# Substitutions in an antibody Fv against human barrier-to-autointegration factor-like protein

The target was human barrier-to-autointegration factor-like protein: MDNMSPRLRAFLSEPIGEKDVCWVDGISHELAINLVTKGINKAYILLGQFLLMHKNEAEFQRWLICCFGATECEAQQTSHCLKEWCACFL

The starting Fv, numbered sequentially along each chain, was: VH: QVQLVQSGAEVKKPGASVKVSCKAFGYTFTDYYMHWVRQAPGQGLEWVGWIYPYDGKTNYAQKFQGRVTMTRDTSISTAYMELSRLRSDDTAVYYCARILSASSGMIGIGYWGQGTMVTVSS VL: DIQMTQSPSSVSASVGDRVTIACRASQSVYGYLNWYQQRPGKAPQLLIYAADSLQSGVPSRFSGSGSGTDFTLTINSLQPEDFATYYCQQSFGRHRTFGGGTKLEIK

Co-folded model of the target and the binder:
């Protein structure tokens, strides 16, 4: 049985393009509000930050939690989603 | 093709509860947020809340907090909305409606059920 | 919650006319604004999502514009089937909210 969440599967099924930040698995509506309010409205912006941090999941997670109020679960899901996307497309 | 089929009209007395069902066809039920929206006779649309069938998480409009409960049964692809302590001003058509895209709840509502008339008569 | 104000509440127009309907949010909803059409006795139907994107099957005479707090739905060259009530709805906030509706009537 495939344990991949529906959002993760959908996100990995195609290129990132101009997808809104809320497309990224782990980004709840509450977290998306905080991100968009601070100018992070596109999935590629999150990917860019993840890449700037050299795909360091722990550092990326701390940044999401500290600056945008992500829960630990949300931060873990988000970094996993971006890591898996990088593995599929880069 | 995507289709949402709701339960039939209900007549209730004040103080009672009503549970409206919404059966989904033509798509993977757990992938998409399900919204509930109501419309009193001659009035505009009013958002009640959403449920995410994958994990059962809900979000209710403040007006309905404490009176509405949204649930789902994934084995039969059916969402439910229960409204308790009914009042005459709860008389409305209640719609279930699926979000346009699987990705998030920040996008428009794409597909609507036929509506269920709930009449609360004093 | 984010309050949505539509104007006008009703408009009377003739087939072939161009009509604009305004929607204003009490705070920025960025581009997370949707438009719905509701014909009498029917469920609403999505016309426009993300402020300016036409839903599949919607005629090109419909267009949306705006961002932030001020949004407009435009219907060019009205057809008989366009006489309906139109609602804006924001999907940015924690709770969704609809505008009060604009009833478009035949003159």
């Amino acid at each position: 049985m495939d344990n991949m969440s529906p959002r993760l599967r959908a996100f990995l099924s195609e290129p990132i393009g101009e997808k809104d930040v809320c497309w990224v698995d782990g980004i709840s509506h509450e977290l998306a509000i905080n991100l968009v309010t601070k100018g992070i409205n596109k999935a590629y912006i999150l990917l860019g930050q993840f890449l700037l941090m050299h795909k360091n999941e722990a550092e990326f997670q701390r940044w999401l939690i500290c600056c945008f109020g992500a829960t630990e679960c949300e931060a873990q899901q988000t970094s996993h989603c971006l890591k898996e996307w990088c593995a599929c497309f880069l | 093709q995507v289709q949402l089929v709701q339960s039939g009209a209900e007549v209730k007395k004040p103080g009672a509860s009503v549970k409206v069902s919404c059966k989904a066809f033509g798509y993977t039920f757990t992938d998409y947020y399900m919204h509930w929206v109501r419309q009193a006779p001659g009035q505009g649309l009013e958002w009640v809340g959403w449920i995410y069938p994958y994990d059962g998480k809900t979000n209710y409009a403040q007006k309905f907090q404490g009176r509405v409960t949204m649930t789902r049964d994934t084995s039969i692809s059916t969402a439910y909305m229960e409204l308790s302590r009914l009042r005459s001003d709860d008389t409305a058509v209640y719609y279930c409606a699926r979000i346009l895209s699987a990705s998030s709840g920040m996008i428009g509502i794409g597909y609507w059920g036929q509506g269920t008339m709930v009449t609360v008569s004093s | 919650d984010i309050q949505m104000t539509q104007s006008p509440s009703s408009v009377s127009a003739s087939v072939g006319d161009r009509v604009t309907i305004a929607c204003r949010a009490s705070q920025s909803v960025y581009g997370y604004l949707n438009w719905y059409q509701q014909r009498p006795g029917k469920a609403p139907q999505l016309l426009i999502y993300a402020a300016d994107s036409l839903q599949s099957g919607v005629p090109s005479r419909f267009s949306g514009s705006g961002s932030g707090t001020d949004f407009t739905l435009t219907i060019n060259s009205l057809q008989p089937e366009d006489f309906a009530t139109y609602y804006c709805q924001q999907s940015f906030g924690r709770h969704r909210t609809f505008g009060g509706g604009t009833k478009l009537e035949i003159k």

Every structure here was modeled, and every binding outcome was a prediction drawn from those models rather than a measurement.

## Trial 1: VH p.Gly105Phe + VH p.Met106Pro + VL p.Gly93Ser

The predicted verdict on this triple variant was an impaired binder. In the starting design, VH Met106 of CDR-H3 lay against target Cys22, His29 and Ala32. VH Gly105 grazed that histidine, and the backbone of VL Gly93 in CDR-L3 hydrogen-bonded to it. The variant could not be placed reliably, so no single substitution could be blamed, and the starting design remained the running best.

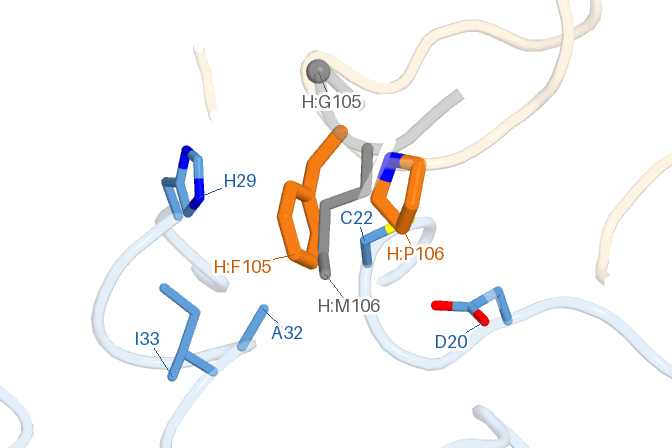
VH p.Gly105Phe + VH p.Met106Pro, old side chains gray and new ones orange, with target Cys22, His29 and Ala32 in blue. Throughout, dashed lines are the polar contacts of just the one model drawn; the description keeps to bonds found in a majority of the models.

## Trial 2: VH p.Met106Pro + VL p.Asp52Thr + VL p.His95Asp

What these substitutions produced was weaker predicted binding. VH Pro106 still met target Cys22 but no longer reached His29 or Ala32, while neither VL position made steady contact before or after. VH Ser103 and Ser104 gained hydrogen bonds, but packing on target Trp23 and Glu30 was lost. Removing the long, flexible methionine was a plausible cause, though it was not tested alone.

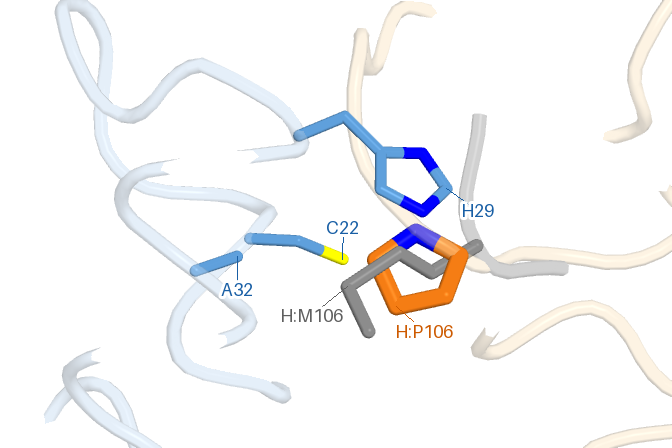
VH p.Met106Pro with target Cys22, His29 and Ala32.

## Trial 3: VH p.Tyr54Arg + VL p.Tyr32Lys

Introducing this pair greatly lowered predicted affinity. VH Tyr54 in CDR-H2 had rested on target Pro6, and VL Tyr32 in CDR-L1 on target Asp20 and Val36. A lysine near an aspartate might have looked attractive, but no dependable binding geometry emerged. Flexible, charged chains probably replaced the broad aromatic surfaces poorly.

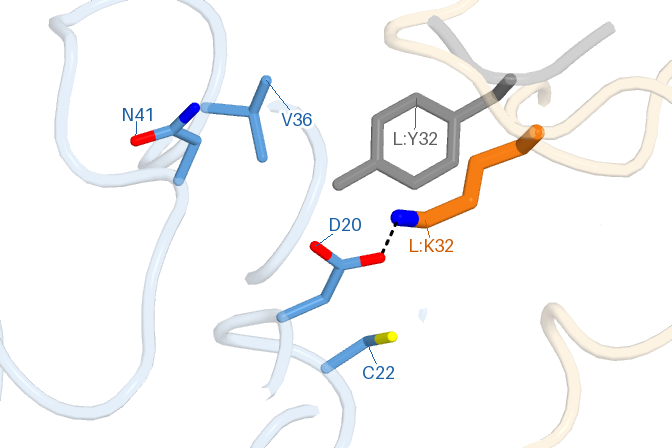
VL p.Tyr32Lys with target Asp20, Cys22, Val36 and Asn41.

## Trial 4: VH p.Asp31Arg + VL p.Ser91Gln

For this combination, computed binding was far lower. VH Asp31 in CDR-H1 had touched target Pro6 and formed a salt bridge with target Arg9, whereas VL Ser91 only brushed target His29. Reversing the charge could have turned attraction into repulsion, although the variant's placement was too uncertain to show it.

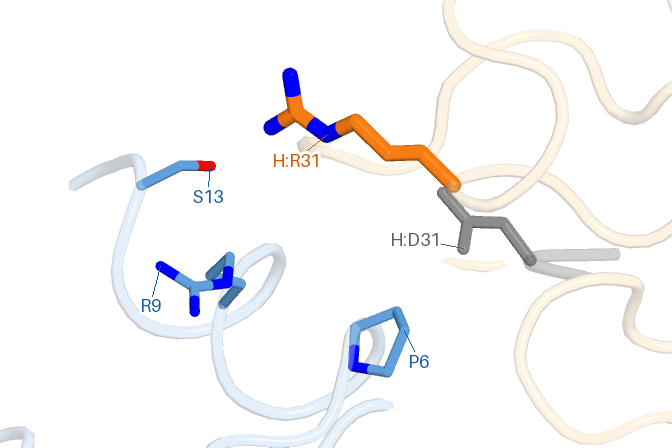
VH p.Asp31Arg with target Pro6, Arg9 and Ser13.

## Trial 5: VH p.Met106Ser + VL p.Phe92Met + VL p.Arg94Asn

The predicted call on this trio was far worse. In CDR-L3, VL Phe92 had covered Ile33 and Val36 on a target helix, and VL Arg94 had paired with target Glu30. The substitutions removed that ring and that charge, along with the nonpolar reach of VH Met106. The modeled complex was unreliable, and the separate costs remained unknown.

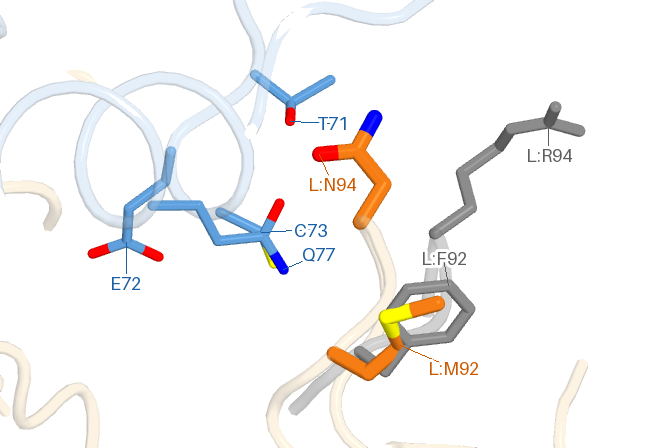
VL p.Phe92Met + VL p.Arg94Asn, with the old binder overlaid on the new pose, near target Thr71, Glu72, Cys73 and Gln77.

## Trial 6: VH p.Asp31Tyr + VL p.Gly93Asp + VL p.Arg94Tyr

The verdict on this variant was impaired binding, as modeled. Neutral tyrosines replaced the salt-bridge partners of target Arg9 and Glu30, and an acid entered VL position 93, whose backbone had bonded to target His29. Poorer charge matching was a reasonable inference, but the new contacts could not be established.

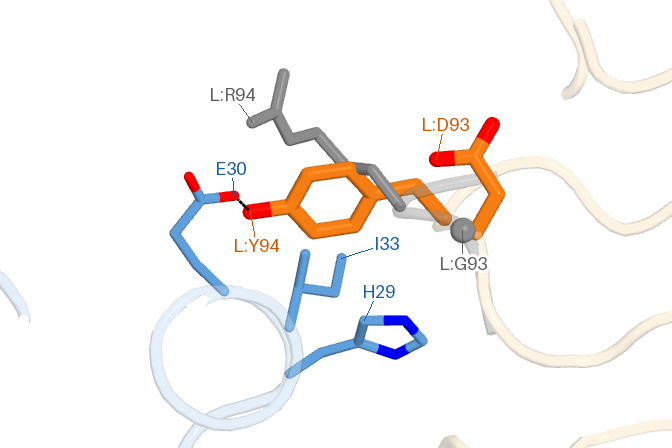
VL p.Gly93Asp + VL p.Arg94Tyr with target His29, Glu30 and Ile33.

## Trial 7: VH p.Ser103Phe + VH p.Met106Ser

These CDR-H3 substitutions produced much weaker predicted binding. VH Ser103 had sat against target Trp23, where a phenylalanine might in principle have stacked, but no credible pose supported that idea. As in trial 5, a short, polar serine at VH position 106 probably could not cover the surface that methionine had.

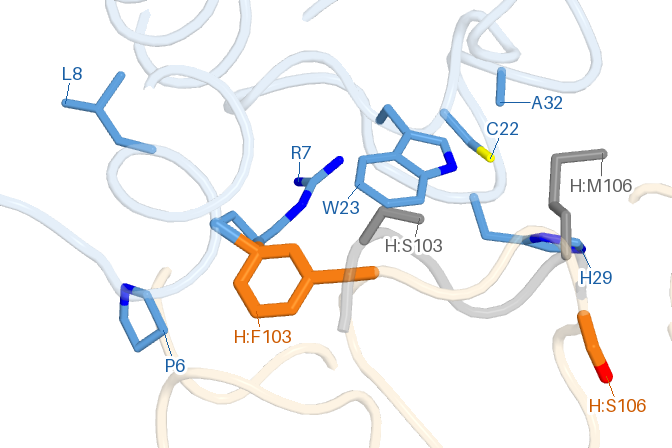
VH p.Ser103Phe + VH p.Met106Ser with target Cys22, Trp23, His29 and Ala32.

## Trial 8: VH p.Tyr54Met + VH p.Ser103Leu + VH p.Ser104Leu

Introducing these nonpolar residues sharply reduced expected affinity. VH Tyr54, Ser103 and Ser104 had contacted target Pro6, Trp23 and Cys22, respectively. The variant had no well-defined position on the target. The leucines may have crowded the close approach of CDR-H3, and losing the tyrosine ring may also have mattered.

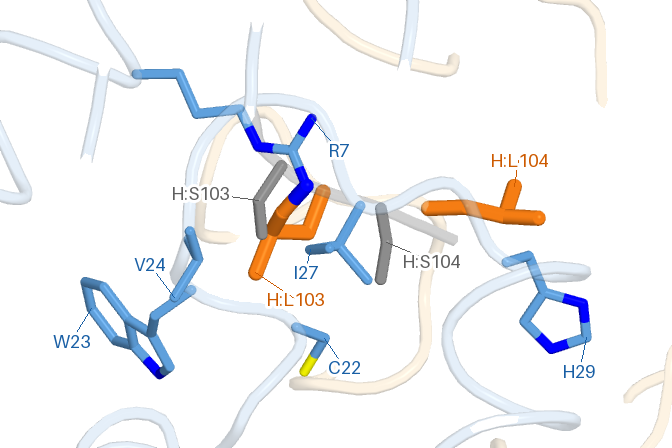
VH p.Ser103Leu + VH p.Ser104Leu, with the old binder overlaid on the new pose, near target Cys22, Trp23 and Ile27.

## Trial 9: VH p.Tyr52Asp + VL p.Gly93Ser

For this pair, predicted binding was lower. VH Tyr52 in CDR-H2 had skimmed target Pro6 and Arg7, but aspartate made no lasting contact. VL Ser93 only grazed target His29, without glycine's backbone hydrogen bond. Despite new bonds to target Arg7 and Cys22, neighboring residues lost packing on target Pro6, Trp23 and Ile33, suggesting an unfavorable shift across the interface.

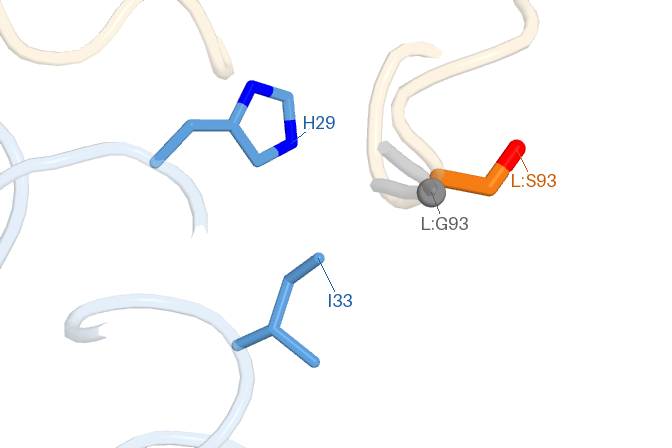
VL p.Gly93Ser with target His29 and Ile33.

## Trial 10: VH p.Ser101Val + VL p.Tyr32Arg + VL p.Gly93Leu

The computed call was far worse than the starting design, which was still the running best. VH Ser101 had scarcely reached target Trp23, while VL Tyr32 and Gly93 had engaged target Asp20, Val36 and His29. No trustworthy arrangement was found. As in trial 3, exchanging the VL Tyr32 ring for a positive chain was one possible cause.

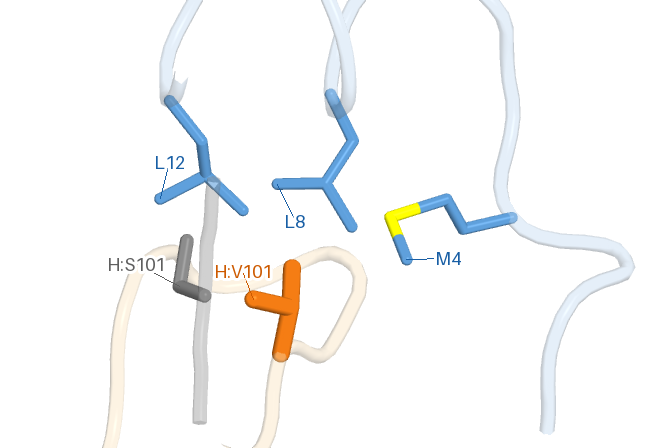
VH p.Ser101Val, with the old binder overlaid on the new pose, near target Met4, Leu8 and Leu12.

## Trial 11: VH p.Ser101His + VL p.Gly93Ser + VL p.Arg96Tyr

The predicted verdict was a greatly improved binder, and it became the running best. VH His101 in CDR-H3 settled against target Trp23, plausibly because its ring offered more surface than serine. VL Ser93 kept the backbone bond to target His29, which VL Tyr96, like the arginine before it, only brushed.

Nearby, VH Ser103 gained packing on target Cys22, and VH Ser104 gained hydrogen bonds to the target backbone at Cys22 and Ile27. The credit belonged to the combination, since VL p.Gly93Ser had also appeared in two losing variants.

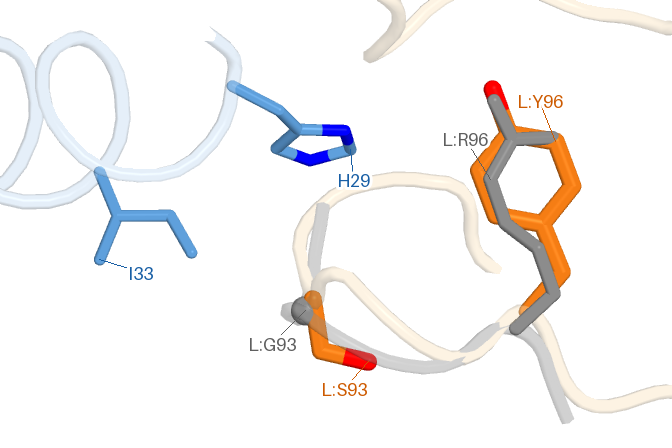
VL p.Gly93Ser + VL p.Arg96Tyr with target His29 and Ile33.

## Trial 12: VH p.Met106Gly + VL p.Ser93Trp

What this pair produced in the new running best was far weaker modeled binding. VH Met106 had by now spanned target Cys22, His29, Ala32, Ile33 and Val36, and glycine left only glancing contacts. VL Trp93 leaned on target Ile33 but gave up the backbone bond to His29, and VL Tyr32 lost a hydrogen bond to target Asp20. Added CDR-L3 packing apparently could not offset these losses.

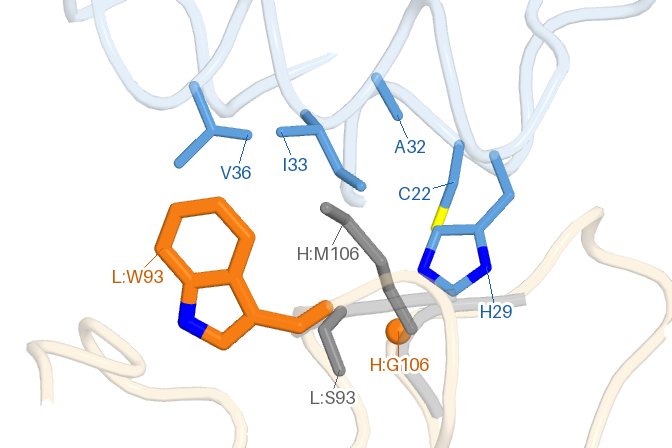
VH p.Met106Gly + VL p.Ser93Trp with target Cys22, His29, Ala32, Ile33 and Val36.

## Trial 13: VH p.Tyr54Gly + VH p.His101Trp

Introducing these substitutions lowered predicted affinity steeply. VH Gly54 had no side chain to rest on target Pro6. VH Trp101 still met target Trp23, but VH Ser103 lost its packing and VH Ser104 its backbone pairing with target Cys22, while new bonds formed to target Arg7 and His29. The larger ring may have displaced CDR-H3, an effect inseparable from losing the tyrosine.

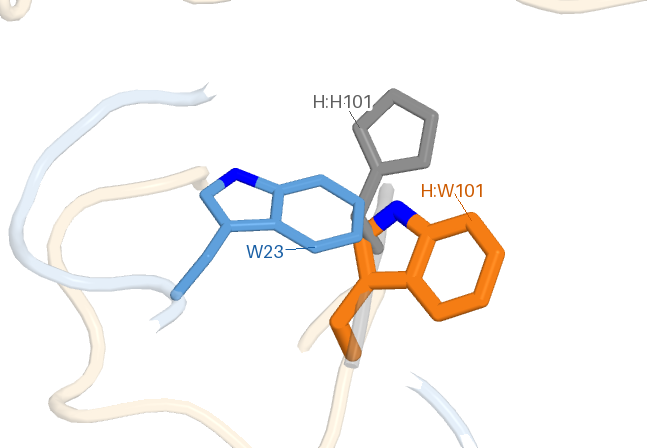
VH p.His101Trp with target Trp23.

## Trial 14: VH p.Ala102Val + VL p.Arg94Lys

For this pair, computed binding was higher, and both substitutions were carried forward. VH Ala102 had hardly reached target Ala10, whereas valine fitted against Arg7 and Ala10 on that helix, probably filling spare room with its branched side chain. VL Lys94 lost arginine's contact with target His29 but preserved the Glu30 salt bridge. VH Tyr54 also reached target Ser5, and VH Ser103 traded packing on target Cys22 for a hydrogen bond to its backbone.

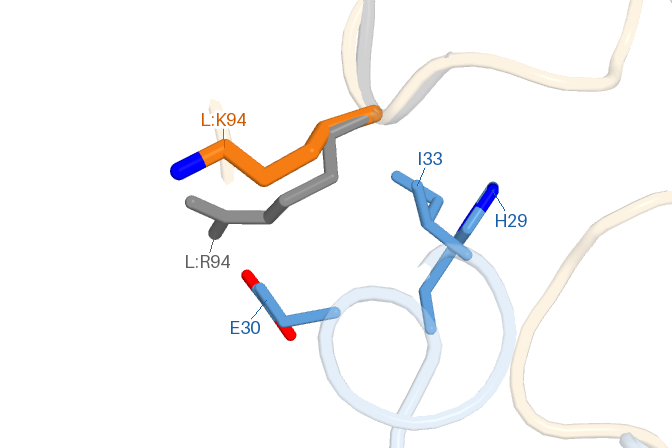
VL p.Arg94Lys with target His29, Glu30 and Ile33.

## Trial 15: VH p.Val102Pro + VH p.Gly105Arg

The predicted call against the updated running best was far worse. VH Pro102 retained only a light touch on target Arg7. VH Arg105 packed against and hydrogen-bonded to target His29, but the VH Asp31 salt bridge and VH Tyr54 packing disappeared. Proline's rigidity or arginine's bulk may have tilted the Fv away from the helix bearing target Pro6 and Arg9.

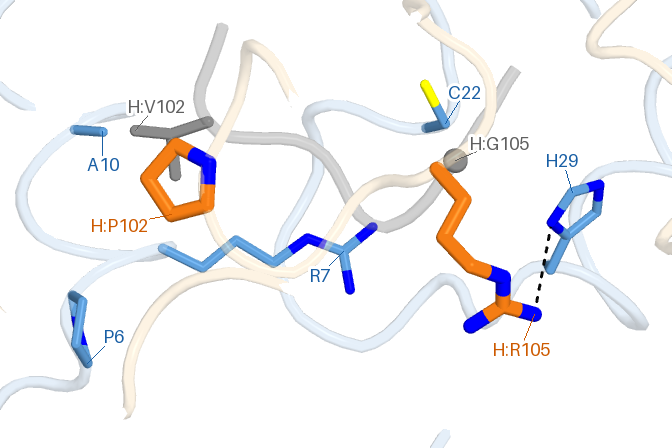
VH p.Val102Pro + VH p.Gly105Arg with target Pro6, Arg7, Ala10, Cys22 and His29.

## Trial 16: VH p.Ser103Leu + VL p.Lys94His

These substitutions produced much weaker expected binding. VH Leu103 lay against target Cys22 and Trp23 but lacked a hydroxyl to bond to the Cys22 backbone. VL His94, probably mostly neutral, touched target Ile33 and replaced the Glu30 salt bridge with a hydrogen bond. VH Asp31 also lost its bridge to target Arg9, so the added packing seemed a poor exchange for the polar interactions.

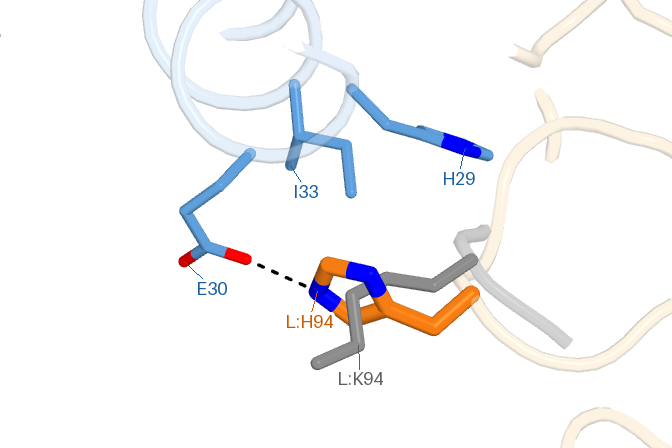
VL p.Lys94His with target His29, Glu30 and Ile33.

## Trial 17: VH p.Gly105Tyr + VL p.Tyr30Phe

Introducing this pair left predicted affinity about the same, and neither substitution was kept. Where glycine had made only faint contact, VH Tyr105 packed against target Cys22, Ser28 and His29 and bonded to the backbone from Ile27 to His29. VL Phe30 in CDR-L1 kept target Val36 and added Thr37. However, VH Ser103 and Ser104 lost hydrogen bonds to target Cys22, so gains and losses plausibly canceled.

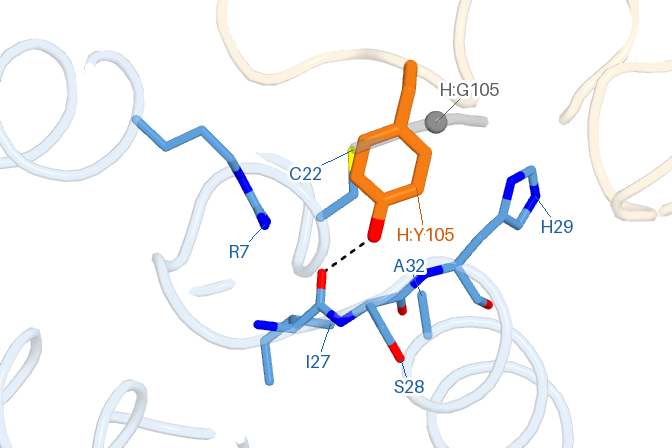
VH p.Gly105Tyr with target Cys22, Ile27, Ser28 and His29.

## Trial 18: VH p.Ile109Leu + VH p.Gly110Ala

For these substitutions, predicted binding was slightly higher, and the variant became the running best. Neither CDR-H3 position made steady contact with the target before or after, so contacts did not explain the gain. A subtle effect on loop shape or flexibility was possible.

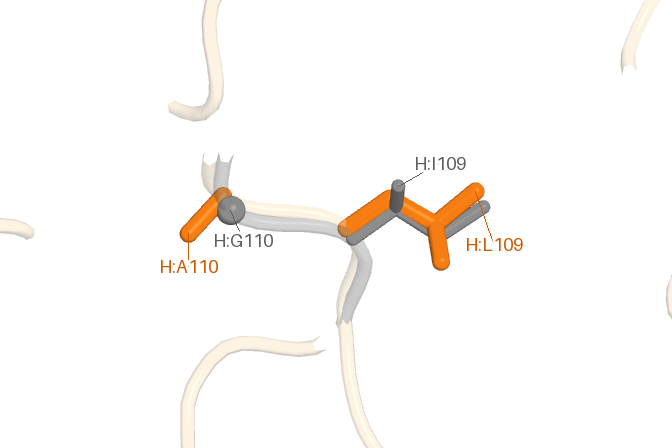
VH p.Ile109Leu + VH p.Gly110Ala, with no target residue close enough to draw.

## The resulting design and what the predictions favored

The best design overall carried VH p.Ser101His + VH p.Ala102Val + VH p.Ile109Leu + VH p.Gly110Ala + VL p.Gly93Ser + VL p.Arg94Lys + VL p.Arg96Tyr. It was predicted to bind far better than the starting design, with a confidently modeled interface.

Its sequence was: VH: QVQLVQSGAEVKKPGASVKVSCKAFGYTFTDYYMHWVRQAPGQGLEWVGWIYPYDGKTNYAQKFQGRVTMTRDTSISTAYMELSRLRSDDTAVYYCARILHVSSGMIGLAYWGQGTMVTVSS VL: DIQMTQSPSSVSASVGDRVTIACRASQSVYGYLNWYQQRPGKAPQLLIYAADSLQSGVPSRFSGSGSGTDFTLTINSLQPEDFATYYCQQSFSKHYTFGGGTKLEIK

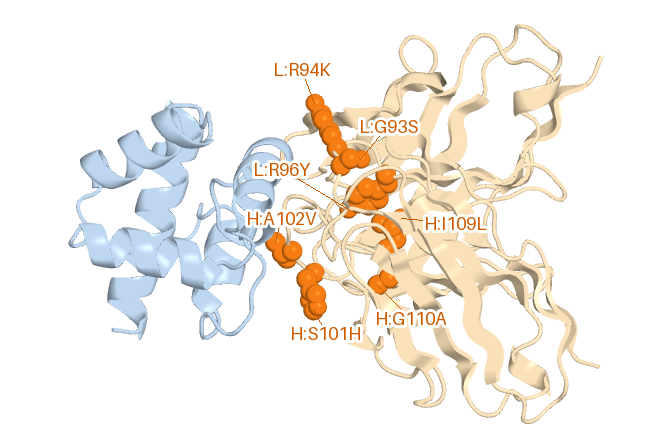
The whole final complex, with the target pale blue, the binder pale orange and side chains that differ from the start as orange spheres.

The predictions favored nonpolar coverage of the target helix from His29 to Thr37, supplied by the long VH Met106 and the rings of VL Tyr30, Tyr32 and Phe92. VL Tyr32 also hydrogen-bonded to target Asp20, and the backbones of VL Phe92 and Ser93 to target His29. The preferred charges were an acid at VH position 31 for target Arg9 and lysine or arginine at VL position 94 for target Glu30.

Elsewhere in VH, they favored tyrosine at 54 against target Pro6, histidine at 101 against target Trp23, and valine at 102 against target Arg7 and Ala10. Small serines at VH 103 and 104 suited the close approach to the target backbone around Cys22 and Ile27.

The changes to avoid, on these predictions, were shortening VH Met106, removing the rings of VH Tyr54 or VL Tyr32, neutralizing or reversing the paired charges, and putting bulky nonpolar residues at VH 103 or 104. Because every trial combined substitutions, each of these preferences remained an inference.